# Nanobody variants against a DUF1064 domain-containing protein

Target, a DUF1064 domain-containing protein: MRANTLLALGRLKPGQMNKTETAYRDHLRALKAAGEVLDFRFEAITLKLAQDLRYTPDFFVLKPDGSIEFHEVKGSRAIFRDDAKAKCKMCAQLNQWATLIVVYPRRKKDGGGWEYETFEPSNLW

Starting nanobody (VHH), numbered sequentially along the chain: DVQLVESGGGLVQPGGSLRLSCAASGRTSSIKATGWFRQAPGKAREFVVAISGDVQLNDAVSLEGRFTISRDNAKNTVYLQINSLRPEDTAVYYCASARGLSFFLIPAEDFYDYWGQGTLVTVSS

Co-folded model of the target and the binder:
Amino acid sequence: MRANTLLALGRLKPGQMNKTETAYRDHLRALKAAGEVLDFRFEAITLKLAQDLRYTPDFFVLKPDGSIEFHEVKGSRAIFRDDAKAKCKMCAQLNQWATLIVVYPRRKKDGGGWEYETFEPSNLW
Amino acid sequence: DVQLVESGGGLVQPGGSLRLSCAASGRTSSIKATGWFRQAPGKAREFVVAISGDVQLNDAVSLEGRFTISRDNAKNTVYLQINSLRPEDTAVYYCASARGLSFFLIPAEDFYDYWGQGTLVTVSS
């Protein structure tokens, strides 16, 4: 295996990143350099939610403790619509081996950075 | 030991579709992931897509959206559906299986423990 195979998995080809996703990728790169994230990949995993219903989270993230997170990037809370929320809820319920986190940018006026919303599996099942 | 046999290759027209099968036999309970690779004439073998459980594992080839992987546990068979075939899809397609799972090493040939002998797909020009 070529050493570049792992690097290629984080590349900018098909499934191109929008501006917000690109900014978040840069944030993840900084976290990786700081040792707070071990690795991450853009759109690396497609999950089956139901017959003929699939979901590909924006980022697959490996944490230092070995835990796995899916990070879904949205430009604002206002664009995070009910159909996308339903997919995230289904994903969190069906894939409890990972944690689904929705990520929103903070405006520079509000101090910049990122806000996080974790989607938990239902306790009523 | 595990034996893998590909089938379903053949000559097809551009724009057509083809479903490849990878039938596994032997100690199949040891398989954690199954992937498809392809090798076009004169080129290095490249990763297409893989599956582990209900999780599809993508790279550049599969991110185009023309490749869908699925499995039938009752038949110990993994399928690769290829749609909108193009002349550049002409290749020998290999299935491979791994006893371990690593989301970051899945595209690497060395990760896989067992290999089929390949099935030829020819897309007429």
């Amino acid at each position: 295996m070529r050493a570049n195979t792992l690097l290629a998995l984080g590349r900018l080809k098909p499934g191109q990143m929008n501006k917000t996703e690109t900014a978040y990728r840069d944030h993840l790169r900084a976290l990786k350099a700081a040792g707070e994230v071990l690795d991450f990949r853009f759109e690396a995993i497609t999950l089956k939610l139901a017959q003929d219903l699939r979901y590909t989270p924006d980022f697959f993230v490996l944490k230092p403790d070995g835990s796995i997170e899916f990070h879904e990037v949205k430009g604002s809370r206002a664009i995070f619509r009910d159909d996308a929320k339903a997919k995230c809820k289904m994903c969190a319920q069906l894939n409890q081996w990972a944690t689904l986190i929705v990520v929103y940018p903070r405006r520079k006026k509000d101090g910049g950075g990122w806000e996080y919303e974790t989607f938990e599996p239902s306790n009523l099942w | 030991d595990v034996q893998l046999v590909e089938s379903g290759g053949g000559l097809v027209q551009p724009g057509g579709s083809l479903r490849l099968s990878c039938a596994a036999s032997g100690r199949t309970s040891s398989i954690k992931a199954t992937g498809w690779f392809r090798q076009a004439p004169g080129k290095a073998r490249e990763f297409v897509v893989a599956i582990s459980g209900d999780v599809q594992l993508n790279d550049a080839v599969s991110l185009e959206g023309r490749f869908t992987i699925s499995r039938d546990n009752a038949k110990n068979t993994v399928y690769l559906q290829i749609n909108s075939l193009r002349p550049e899809d002409t290749a020998v397609y290999y299935c491979a299986s791994a006893r371990g799972l690593s989301f970051f090493l899945i595209p690497a040939e060395d990760f896989y423990d067992y290999w089929g002998q390949g099935t030829l797909v020819t897309v007429s020009s």

All structures and effects on binding described here were computed, from a model's assessment of each predicted interface, and none was measured.

1. The first variant carried Q56E/N58G/P107I, and computed binding went down. In the starting nanobody, Q56 and N58 of CDR2 lay against target T46 and A44, respectively, and paired with them through backbone hydrogen bonds. N58 also hydrogen-bonded to target R41 and T46, while P107 in CDR3 had no consistent contact. The variant could not be placed reliably on the target. Glycine may have made the paired stretch too flexible, but the three replacements were not separated. The starting design remained the parent sequence.

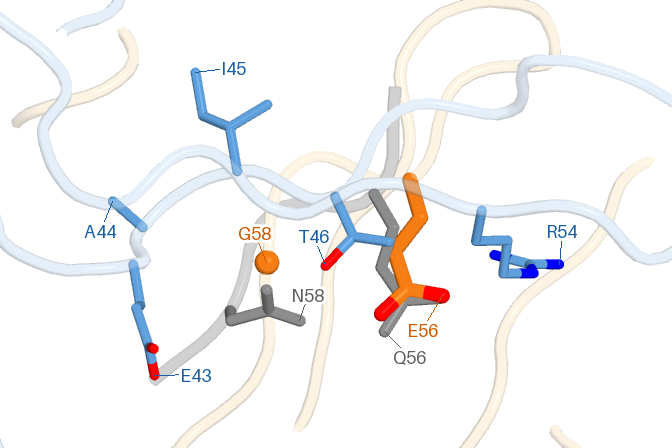
Binder N58G and Q56E overlaid on the parent's pose near target E43, A44, I45, T46 and R54, with old side chains gray, new ones orange and target residues blue. Dashes in these pictures mark polar contacts in a single prediction; the description keeps to bonds found in a majority of the models.

2. With F103T/A108D, both in CDR3, the nanobody was expected to be a weaker binder. F103 had rested on a hydrophobic patch formed by target I45, F60 and W97, with a backbone hydrogen bond to target R41, whereas binder A108 had no regular partner. No dependable binding arrangement emerged for the variant. A short, polar threonine probably covered the patch poorly, although the added charge at 108 could also have contributed. Neither replacement was kept.

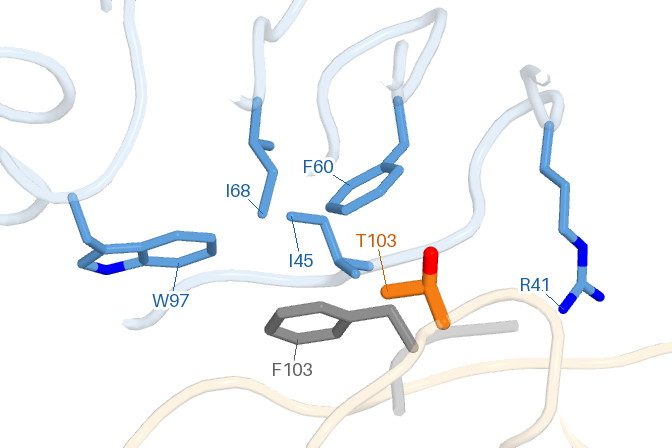
Binder F103T with target R41, I45, F60, I68 and W97.

3. The single replacement N58K lowered computed binding. Asparagine had fitted against target A44 while hydrogen-bonding to it and to target R41 and T46; with lysine, the nanobody's position became uncertain. This suggested that the site suited a compact, neutral amide better than a long, positively charged chain, perhaps partly because target R41 is also positive. The parent sequence retained N58.

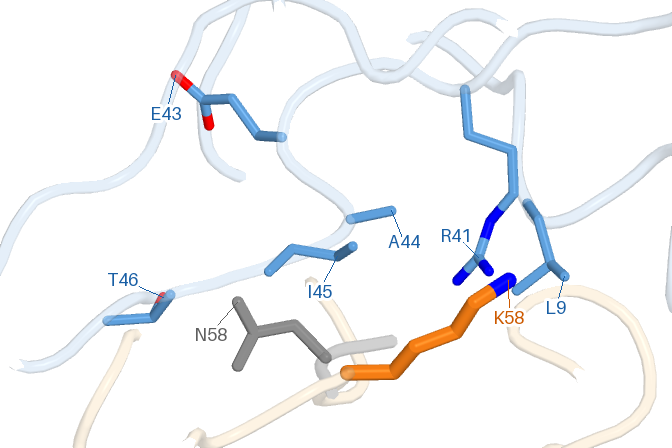
Binder N58K overlaid on the parent's pose, with target L9, R41, E43, A44, I45 and T46.

4. For L57R/F103D, computed binding fell. Binder L57 in CDR2 and F103 in CDR3 had both touched target I45, and F103 also reached target F60 and W97. The variant had no well-defined placement from which to read new contacts. Burying charged groups against nonpolar side chains costs them their hydration, which plausibly worked against either replacement. The parent sequence stayed as it was.

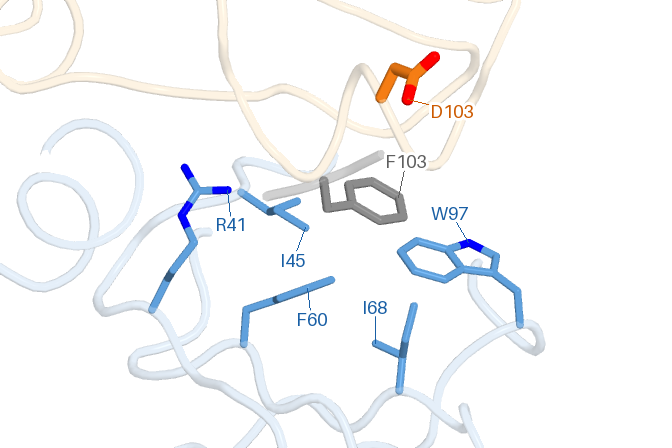
Binder F103D superimposed on the parent's pose, with target R41, I45, F60, I68 and W97.

5. F103W alone sent computed binding sharply up. Tryptophan kept phenylalanine's contacts with target I45, F60 and W97 and extended to target I68. Binder L57 additionally settled against target A44 and F60. A backbone hydrogen bond to target R41 now came from binder F104 instead of positions 103 and 58, and N58 lost its hydrogen bond to target T46. The larger indole ring probably filled the hydrophobic patch more completely. This variant became the parent sequence.

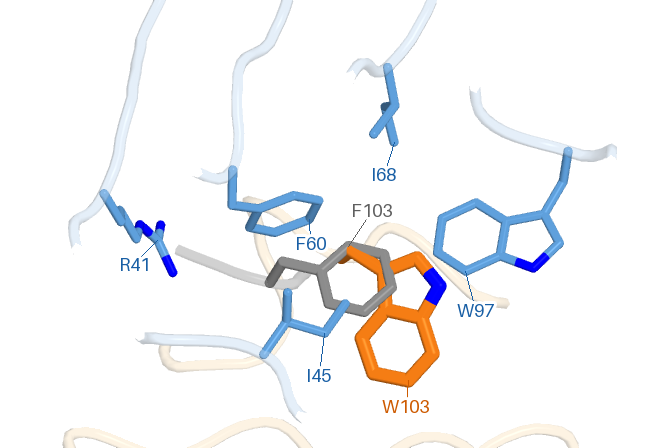
Binder F103W with target R41, I45, F60, I68 and W97.

6. The L57M/W103I/F104M variant was expected to be a much weaker binder. Where L57 had nestled against target A44, I45 and F60, methionine only grazed A44 and I45. I103 still met target I45, F60 and W97 but lost I68. M104 retained target D39, R41 and F60, but gave up V61, L62 and the backbone hydrogen bond to R41. The nanobody shifted, forming hydrogen bonds from Q56 to target R54 and from N58 to target R41 and E43. All three replacements were hydrophobic, so size and shape apparently mattered as well. None was carried forward.

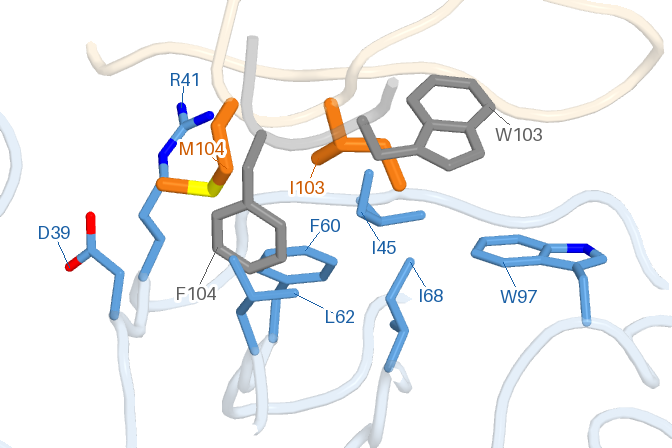
Binder F104M and W103I with target D39, R41, I45, F60, L62, I68 and W97.

7. With V55T/L57I/F104G, computed binding dropped steeply. In the parent sequence, V55 of CDR2 had contacted target I45, L47 and W97, and L57 had contacted target A44, I45 and F60. Binder F104 had spread across target D39, R41, F60, V61 and L62. The modelled complex was too uncertain to assign new contacts. Removing the ring at 104 was a likely cause, though a hydroxyl at 55 and altered branching at 57 could also have disturbed the nonpolar fit. The variant was dropped.

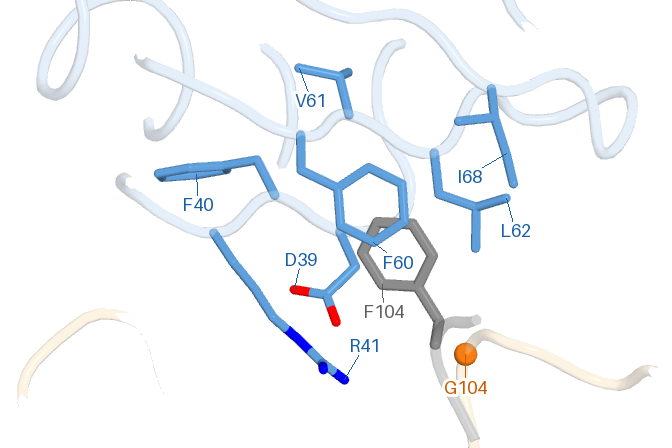
Binder F104G overlaid on the parent's pose, with target D39, F40, R41, F60, V61, L62 and I68.

8. F104N by itself gave what was expected to be a far weaker binder. Asparagine held no lasting contact, losing both the broad surface that phenylalanine had covered and the backbone hydrogen bond to target R41. The nanobody moved, and L57 left target F60. Binder N58 gained contact with target A44 and hydrogen bonds to target T46 and the E43 backbone, but these evidently did not compensate. The result isolated position 104 and suggested that it needed a large nonpolar face. The parent sequence kept F104.

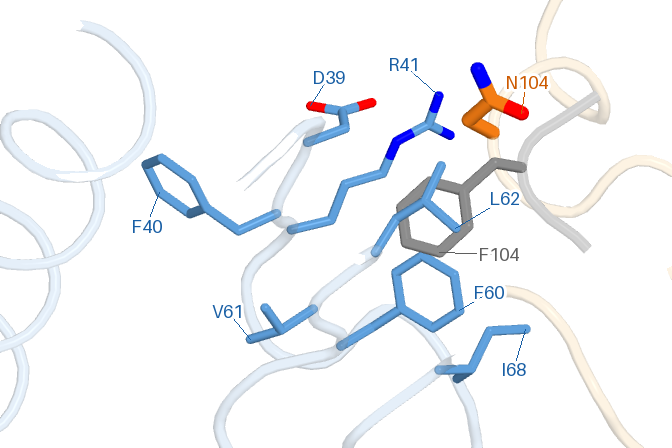
Binder F104N with target D39, F40, R41, F60, V61, L62 and I68.

9. After Q56Y/N58Y, computed binding went down by a large margin. In the parent sequence, these residues had engaged the target through backbone pairing, Q56 with target T46 and N58 with target A44. The variant found no convincing position on the target. Tyrosine has the same backbone groups, so one or both bulky rings may have prevented the close approach that pairing requires. Both replacements were discarded.

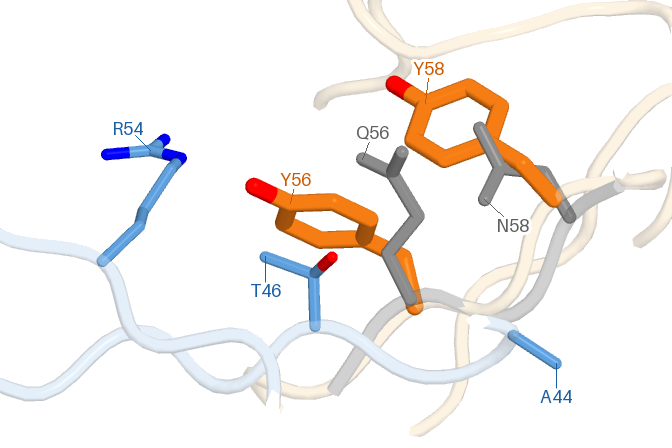
Binder Q56Y and N58Y superimposed on the parent's pose, with target A44, T46 and R54.

10. Q56T left computed binding essentially unchanged. Threonine made the same backbone-to-backbone hydrogen bond with target T46 that glutamine had made. Position 56 therefore seemed to contribute mainly through its main chain, and threonine is generally comfortable in extended, strand-like segments. With no clear gain, the parent sequence retained Q56.

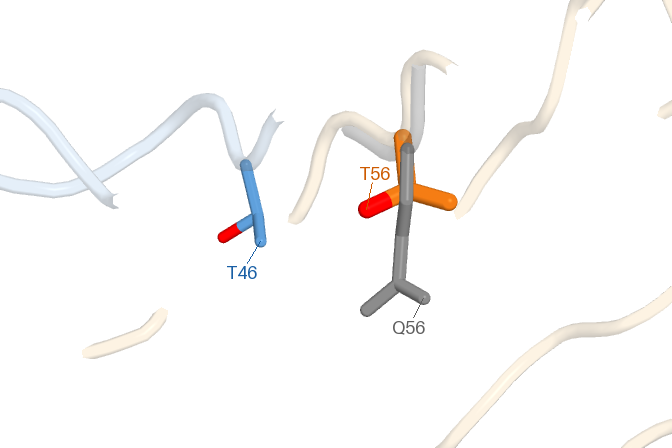
Binder Q56T with target T46.

11. The CDR3 variant I106L/A108N was expected to be a stronger binder. Neither position touched the target consistently, before or after replacement. The nanobody shifted so that N58 lay against target A44 and hydrogen-bonded to target T46 and the E43 backbone, while binder L57 lost target F60. The same changes had accompanied the decline with F104N, so they did not by themselves explain the gain. An indirect effect on the shape of CDR3 was possible. Both replacements joined F103W in the parent sequence.

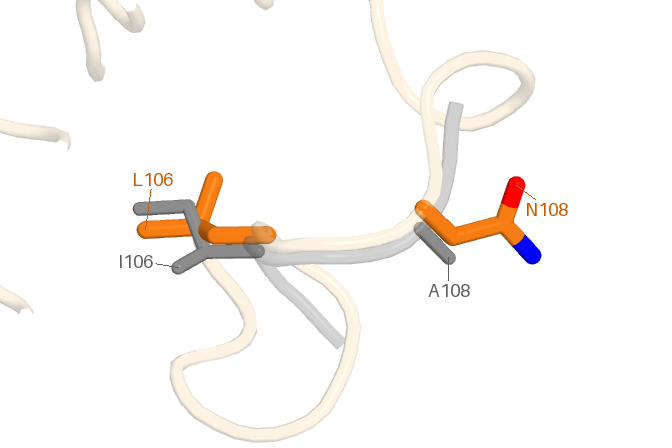
Binder A108N and I106L, with no target residue near enough to be drawn.

12. D54Y/V55F/Q56Y, three consecutive replacements in CDR2, brought computed binding far down. Binder D54 had leaned on target K48 and paired with its backbone, and V55 had fitted against target I45, L47 and W97. Binder Q56 had paired with the backbone of target T46 and hydrogen-bonded to target R54. No trustworthy arrangement was predicted for the variant. A run of aromatic rings may have crowded a segment lying close along the target strand, but no single replacement could be blamed. The parent sequence was unchanged.

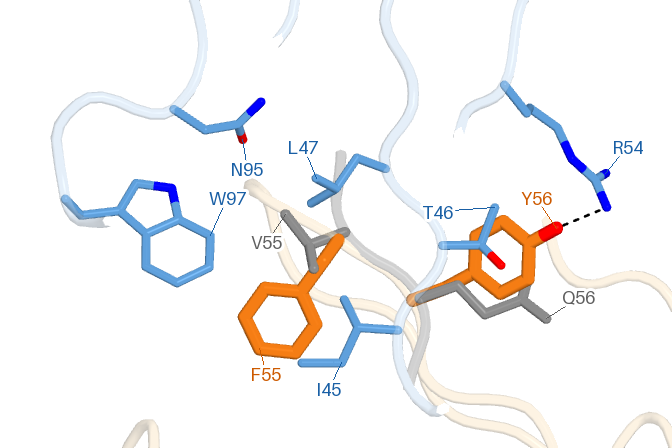
Binder V55F and Q56Y with target I45, T46, L47, R54, N95 and W97.

13. Combining V55Q/N58M/F104V produced a large fall in computed binding. The parent sequence had used V55 against target I45, L47 and W97, and N58 for hydrogen bonds with target E43, A44 and T46. Its F104 had covered target D39, F40, R41, F60, V61, L62 and I68. The variant's placement was unresolved. Each replacement had a plausible cost: glutamine brought polarity to a hydrophobic site, methionine lacked the side-chain amide, and valine had much less reach than phenylalanine. None was kept.

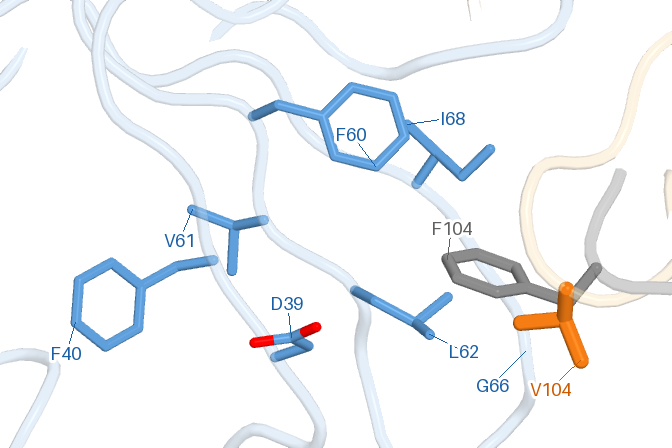
Binder F104V with target D39, F40, F60, V61, L62, G66 and I68.

14. With S102N/D110E/F111Y, computed binding went up. None of these CDR3 positions had a persistent target contact with either its old or its new side chain, so the contacts did not explain the result. The replacements were chemically modest and might have influenced how the loop presented W103 and F104. All three entered the parent sequence together.

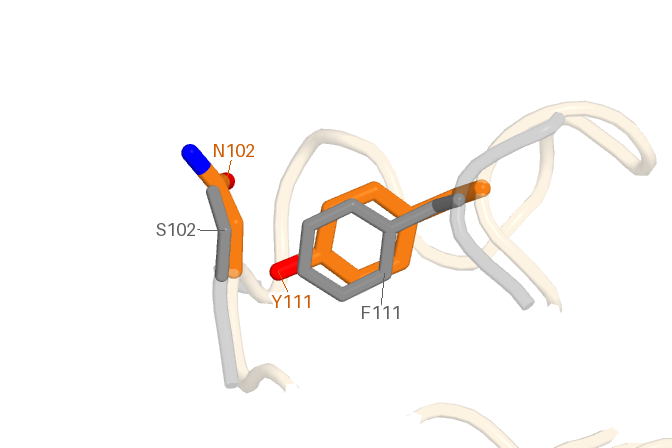
Binder S102N and F111Y, with no target residue near enough to be drawn.

15. D59T, in CDR2, was expected to make the nanobody a much weaker binder. Neither aspartate nor threonine engaged the target consistently, leaving the loss without a direct explanation. Position 59 immediately follows binder N58, and aspartate may have supported the local conformation in a way that the branched, uncharged threonine did not. The parent sequence kept D59.

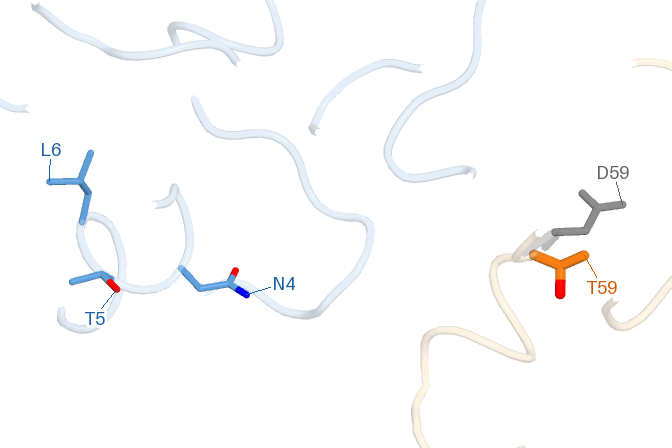
Binder D59T with target N4, T5 and L6.

The best design overall was variant 14, which carried S102N/F103W/I106L/A108N/D110E/F111Y and was expected to be a much stronger binder than the starting nanobody.

Final sequence: DVQLVESGGGLVQPGGSLRLSCAASGRTSSIKATGWFRQAPGKAREFVVAISGDVQLNDAVSLEGRFTISRDNAKNTVYLQINSLRPEDTAVYYCASARGLNWFLLPNEEYYDYWGQGTLVTVSS

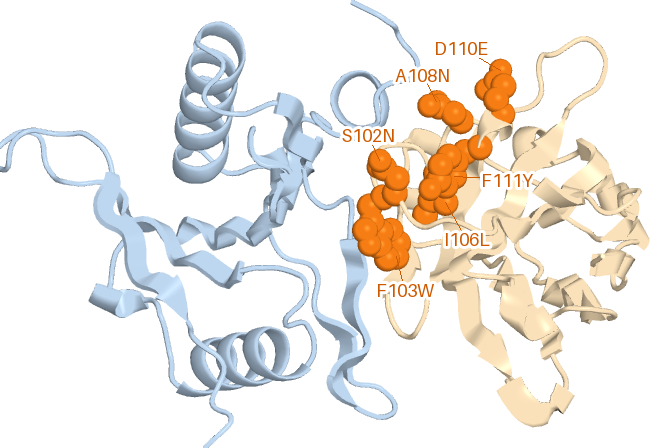
The whole final complex, with the target pale blue, the binder pale orange and the side chains that differ from the start as orange spheres.

The final interface was predicted with confidence and rested mainly on CDR2 and CDR3. Binder D54, Q56 and N58 paired with the backbones of target K48, T46 and A44, while the intervening V55 and L57 joined W103 around target I45. Binder F104 covered target D39, R41, F60 and L62. In the framework, L63 touched target E43 and E64 formed a salt bridge with target K13, although neither position was varied.

Against this target, the predictions favored large aromatic side chains at binder positions 103 and 104: tryptophan on the target's I45, F60 and W97 patch, and phenylalanine beside it. In CDR2 they favored keeping the backbone pairing, with compact asparagine at 58, aspartate at 59, and either glutamine or threonine at 56. Aspartate at 54 and aliphatic valine and leucine at 55 and 57 also appeared worth keeping, though they were only replaced in combinations. The predictions disfavored smaller or polar residues at 103 and 104, and variants that brought aromatic bulk or new charges to positions 54 through 58. They also favored two sets of CDR3 replacements away from direct contact, with W103 and F104 left intact.